Mutating a minibinder against a dienelactone hydrolase domain-containing protein

The target was a dienelactone hydrolase domain-containing protein from a flowering plant (Magnoliopsida), and the binder was a 67-residue miniprotein.

Target sequence: MLRSFLASQEPTVELHILNFIETFDAYVVGKEDAPGIVVLQEWWGVDFEIKNHAVKISQLGPGFKALIPDLYRGKVGLDVAEAQHLMDGLDWQGAVKDIRASANWLKANGSKKVWLFVYLLD

Starting binder: MEDIVEKKFEVNGITVREIRFGDRIIFLIDLDDLDDEEALKKLAEFIKDTFFSQFKLIRFEAKEEER

Here is the predicted structure of the unmutated complex.
């Protein structure tokens, strides 16, 4: 069971991207020249689940190059209170600059078209 | 087979596709032209409202359960 799960997950590659002011970590998976998708983390931060979603997104249709900017700079909320605290402290203008830098990185590194992916449970 | 419903709209010149299937919503937001600072500001507001709205619902449900 765990062996099957691990075998099905392609590792993401860690990047360091400059958003004009600072470098931040990002995680990328997918074919070098595929269209790009910037994957928005959930309020938990960049955890195993969102990386797994990025791998699945990268495998859709003809393939995508999925990139997750680490909006919380390595922090992850492990319960609702921690997640709320991290989300409340997030500078959303800064987060959009991270997203722009991520899109620009993808365009400079093989992606002719880039989208932002936001996933919600209704 | 799940029904897939797609809508397309703009947020201050930025194209957004909303895709619904089952209990899930995906926004695909076109990032090809991000040089306009006003568009970036409106995108930030859209993301905050969308992202924040999801977590408001989760908190409401958790509070109801714990009463």

The binder's third strand paired with the target's strand around L116 to L120 through backbone hydrogen bonds. The loop after it set L31 among hydrophobic target side chains, with acidic residues facing nearby target lysines. The binder's helix lay across target W43, M87, W92 and V96.

All structures and binding effects here are computed estimates that only experiments could confirm. Each step mutated the template, meaning the best design so far. Residues are the binder's unless labelled as target.

1. L28F and I29T changed the third strand, where L28 touched target F117 and I29 packed against and hydrogen-bonded to target L116. For predicted binding, the pair was very harmful. No reliable pose emerged. Extra bulk or a polar threonine may have disturbed the strand pairing.

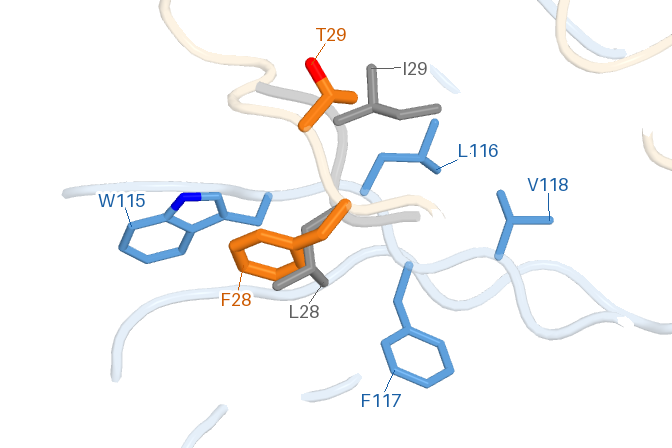
L28F and I29T near target W115 to V118, with old side chains gray, new ones orange and target residues blue. The close-ups each come from a single predicted structure, whose polar contacts are dashed; some don't hold up in repeat predictions, and the text doesn't count them.

2. D32Y and L34F altered the loop. D32 had a salt bridge to target K113 and hydrogen bonds to target K107 and V114, while L34 leaned on target R100. The modelled hold became far looser, with no dependable placement. Losing an acid beside two lysines was one plausible cause.

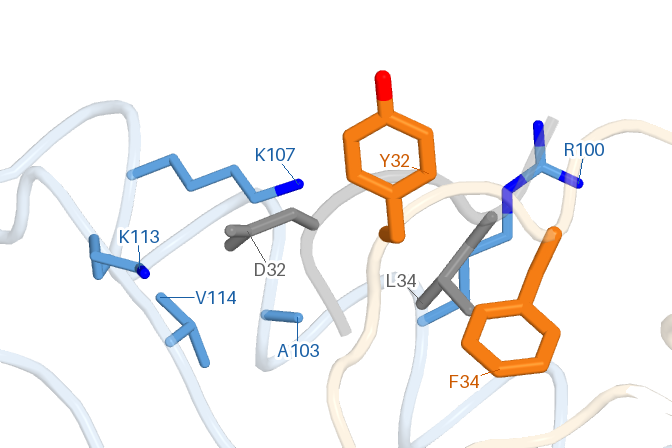
D32Y and L34F with target R100, K107 and K113.

3. F27Y and I58D came next. F27 contacted target V118 and L120 from the strand, and I58 touched target W43 from the helix. With both introduced, predicted binding improved, and this became the template. Y27 kept the same contacts, D58 had no stable partner, and R59 stopped packing on target Q84. None of that explained the gain.

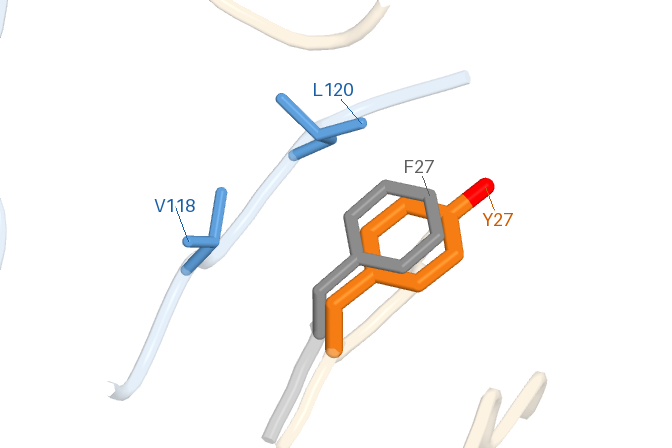
F27Y beside target V118 and L120.

4. I26T and D32G replaced a strand residue lying on target F117 and Y119, and the aspartate facing target K107 and K113. The computed effect was harmful, and the binder could not be placed with confidence. Less hydrophobic cover, the missing charge or a floppier loop could each have contributed.

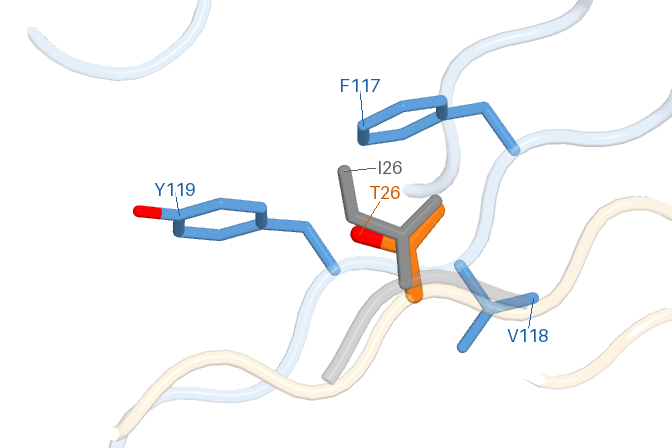
I26T beside target F117, V118 and Y119.

5. D30W and K48Y replaced the strand's hydrogen bond partner for target W115 and a helix lysine resting on target W92. They left the predicted grip much looser. No trustworthy pose remained, perhaps because one or both rings lacked room.

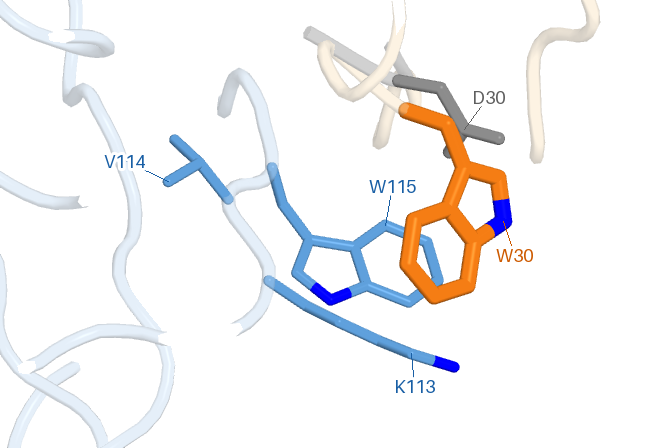
D30W with target K113, V114 and W115.

6. K41R and I47A were in the helix, where K41 grazed target Q93 and I47 packed against target L116. Predicted binding stayed about the same, so the template was kept. R41 found no lasting partner, and A47 only brushed target L40 and W92. The pose shifted, and new packing of F21 on target G61, P62 and F64 may have offset contacts lost by D23 and R24.

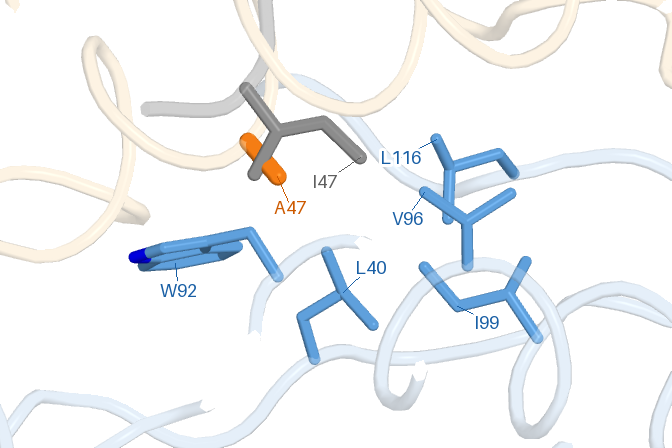
I47A among target L40, W92 and L116.

7. S53E and K56H were also helical. S53 had no regular target contact, and K56 just reached target Q84. The pair was beneficial in the prediction and was carried forward. Neither new residue engaged the target, so the effect was probably indirect. The binder shifted, bringing F21 onto target L60 and G61 and R17 near the like-charged target K113, while D23 and R24 let go of target D122 and Y119, respectively.

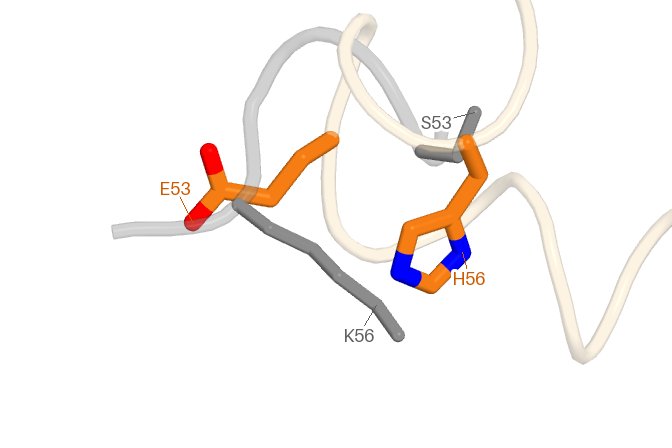
S53E and K56H, with the old binder laid onto the new pose and no target residue close enough to draw.

8. L31K and L34I changed the loop. L31 nestled among target V38, I99, A103 and V114 to L116, and L34 touched target R100. The expected hold became far looser, with no convincing pose. Burying lysine in that hydrophobic pocket seemed the likelier problem, though it was not tried alone.

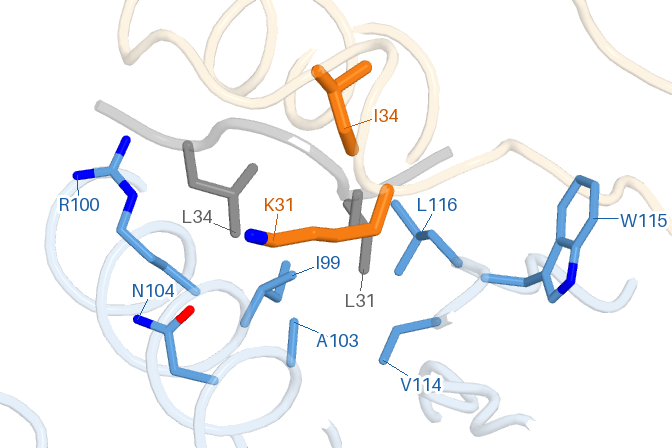
L31K and L34I with target I99, R100, A103 and V114 to L116.

9. M1S changed a terminus with no regular target contact, and R17Y replaced the second-strand arginine near target K113. Modelled binding improved, giving a new template. Y17 packed against target W115 and D32 gained a salt bridge to target K107, although D30 lost its hydrogen bond to target W115 and I47 left target L116. Trading charge repulsion for aromatic packing probably helped.

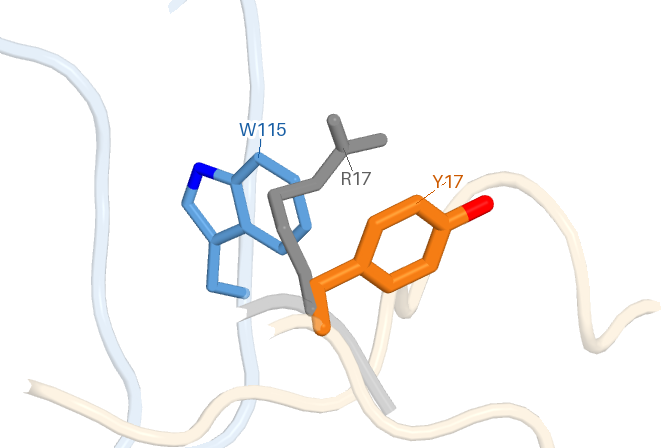
R17Y beside target W115.

10. F46V and F52S removed two helix rings, the first on target V118 and the second on target Q41 to W43 and M87. For predicted binding, this was harmful. L28 picked up target F117, but neither replacement held a contact, presumably because both were too short.

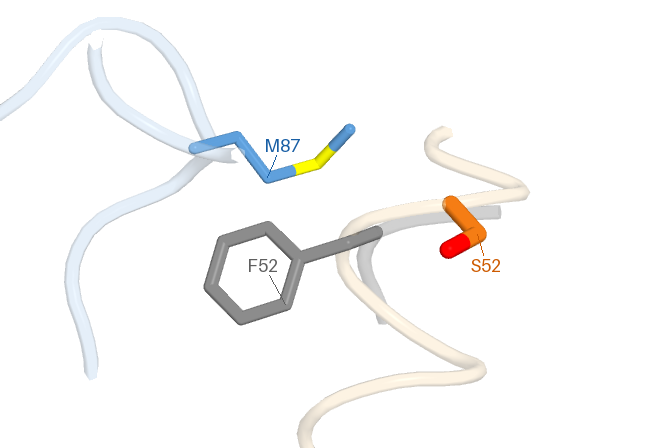
F52S near target M87, with the old binder laid onto the new pose.

11. Y17I replaced the ring on target W115, and F60I changed a helix residue without a consistent target contact. The computed hold was looser. I17 hardly reached target W115, I60 stayed unengaged, and D30 and F52 also lost packing. This fitted a preference for a broad ring at 17, without isolating it.

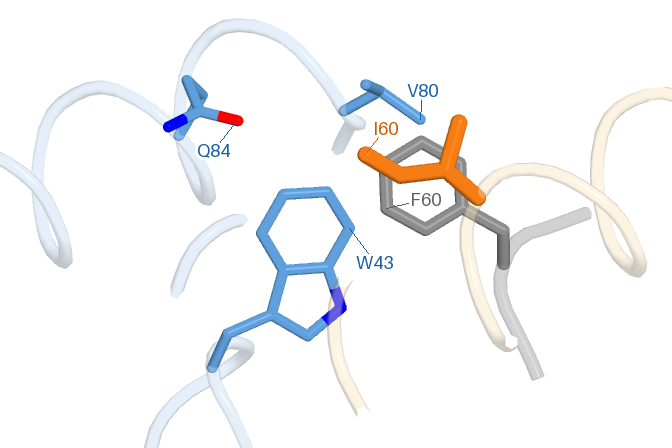
F60I near target W43, V80 and Q84.

12. F21L changed the second-strand ring lying on target L60, G61, P62 and F64, and E64D changed a tail residue with no settled partner. Predicted binding was essentially unchanged, and the template stood. L21 kept only target L60, while L28 gained target F117. The full reach of the ring appeared dispensable.

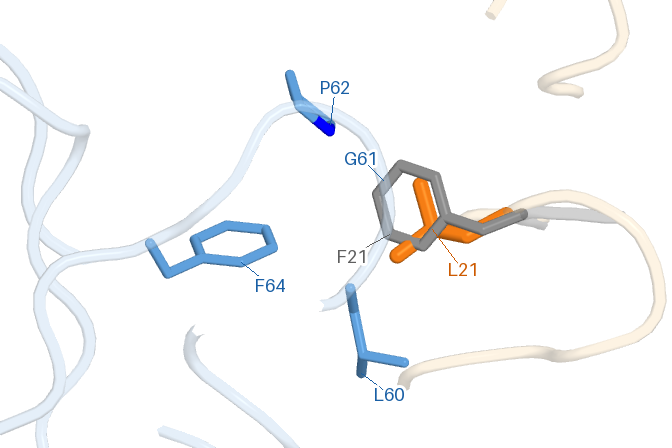
F21L against target L60, G61, P62 and F64.

13. L40Q and T50V were in the helix. L40 lay against target V96 and R100, and T50 had no persistent contact. The pair was predicted to be beneficial and became the template. Q40 kept both contacts, and V50 stayed unengaged. D35 gained a salt bridge to target R100, Q54 reached target E42 and F55 reached target M87, while F52 left target W43. Glutamine may have suited this partly charged edge better than leucine.

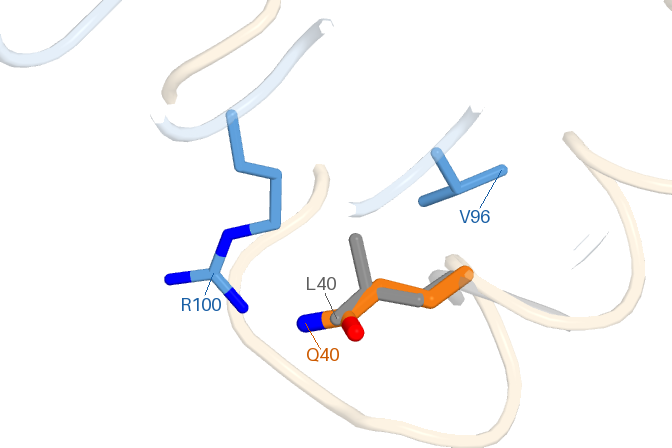
L40Q beside target V96 and R100.

14. D23R and R24E reversed two charges. D23 skimmed target L121, while R24 touched target L60 and formed a salt bridge with target D122. The modelled hold stayed much as it was, so neither was kept. R23 had no firm contact, but E24 retained target L60 and paired with target K56. That bridge and new packing elsewhere possibly balanced the backbone hydrogen bonds lost by I25 and Y27.

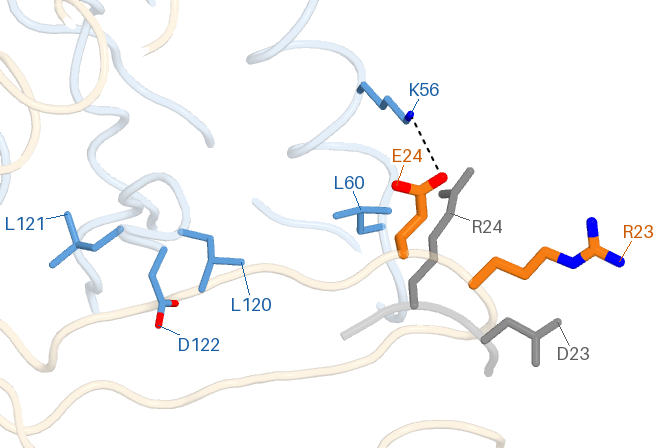
D23R and R24E with target K56, L60, L121 and D122.

15. L43A shortened a helix residue on target V96, and E65K changed an unengaged tail residue. Expected binding weakened. A43 scarcely met target V96, K65 found no partner, and D35, F51 and Q54 each lost a contact. The smaller side chain may have let the helix sit less snugly.

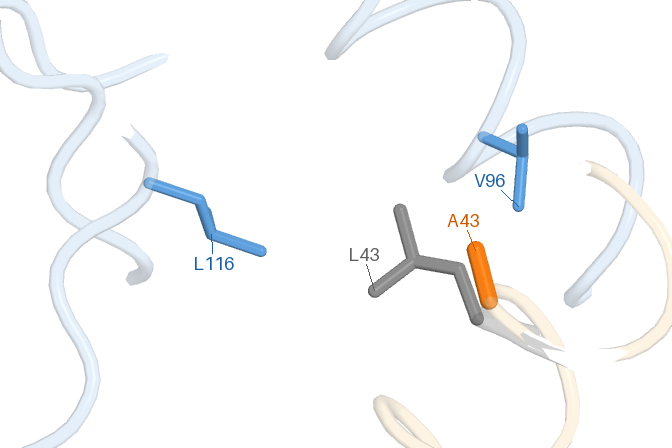
L43A near target V96 and L116.

16. L34D changed a loop residue by now only grazing target R100, and F52V replaced the ring on target M87 and W92. In the prediction, they were very harmful. D34 remained marginal, and V52 lost its grip. F21 lost packing, while R20, D23 and R24 regained their original polar contacts. As in step 10, shrinking F52 was a likely contributor.

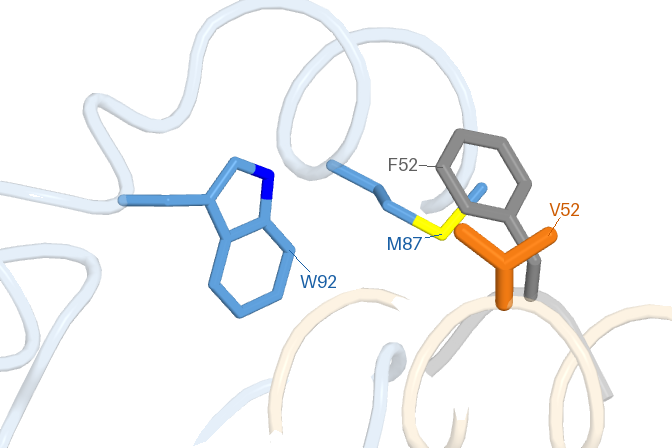
F52V beside target M87 and W92.

17. V5G changed a loop residue with no regular target contact, and F55M replaced the helix ring on target W43, Q84 and M87. The predicted hold barely changed, and the template stayed. M55 kept target W43 and M87, while strand contacts rearranged. A long hydrophobic chain apparently could stand in for this ring.

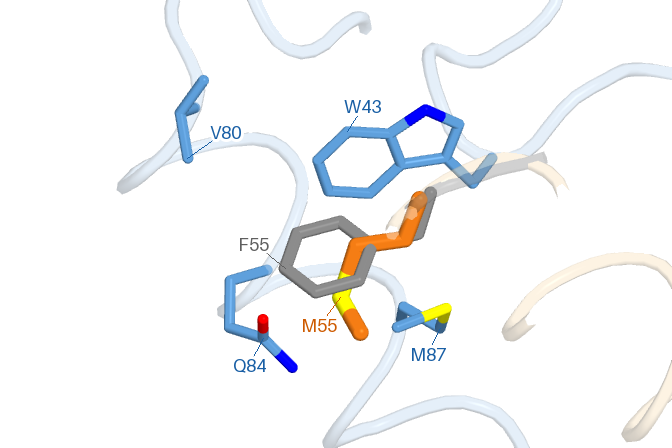
F55M with target W43, Q84 and M87.

18. L43Y enlarged the helix residue on target V96, and F51Q replaced a ring surrounded by target Q41 to W43, L71, M87, L90 and W92. Computed binding weakened. Y43 still touched target V96, but Q51 instead met target V118 and hydrogen-bonded to the target Y119 backbone, and Q54 and F55 lost contacts. One polar bond probably could not replace so much packing.

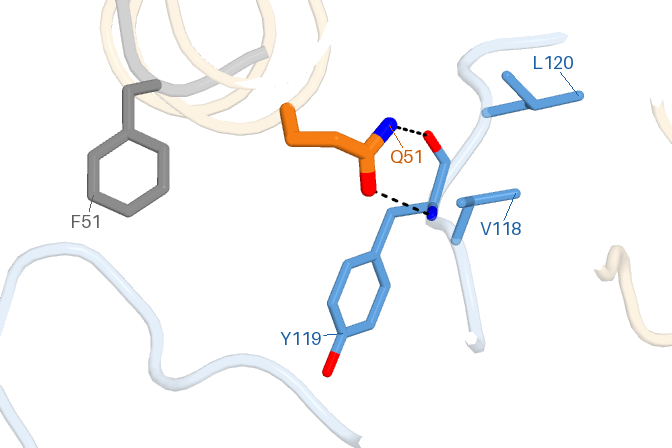
F51Q near target V118, Y119 and L120, with the old binder laid onto the new pose.

The best design came from step 13 and carried M1S, R17Y, F27Y, L40Q, T50V, S53E, K56H and I58D. Its predicted binding was far better than the start's, with a confidently modelled interface.

Final binder: SEDIVEKKFEVNGITVYEIRFGDRIIYLIDLDDLDDEEAQKKLAEFIKDVFFEQFHLDRFEAKEEER

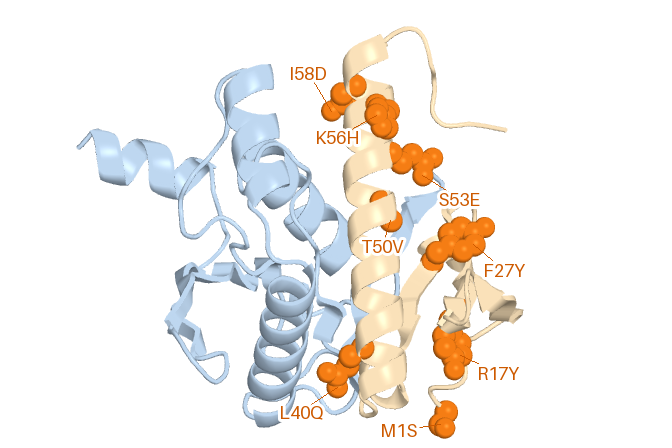
The whole final complex, with the target pale blue, the binder pale orange and side chains that differ from the start as orange spheres.

Since mutations came in pairs, preferences at single positions remain inferences. The predictions favored a binder strand at 25 to 29 paired with target L116 to L121, followed by a hydrophobic L31 in the pocket and acids at 30, 32 and 35 facing target K113, K107 and R100. They also favored tyrosine at 17 against target W115. Along the helix, they favored glutamine at 40, leucine at 43, and phenylalanines at 46, 51 and 52 covering target V118 and the patch around target W43, M87 and W92. Leucine at 21, alanine at 47, methionine at 55 and reversed charges at 23 and 24 were tolerated.

The predictions argued against polar replacements at 26, 29 or 51, a charge at 31, removing the acid at 32, large rings at 30 or 48, and shrinking 43 or 52. Every design that changed L34 also fared much worse, although its partner mutations could have been responsible.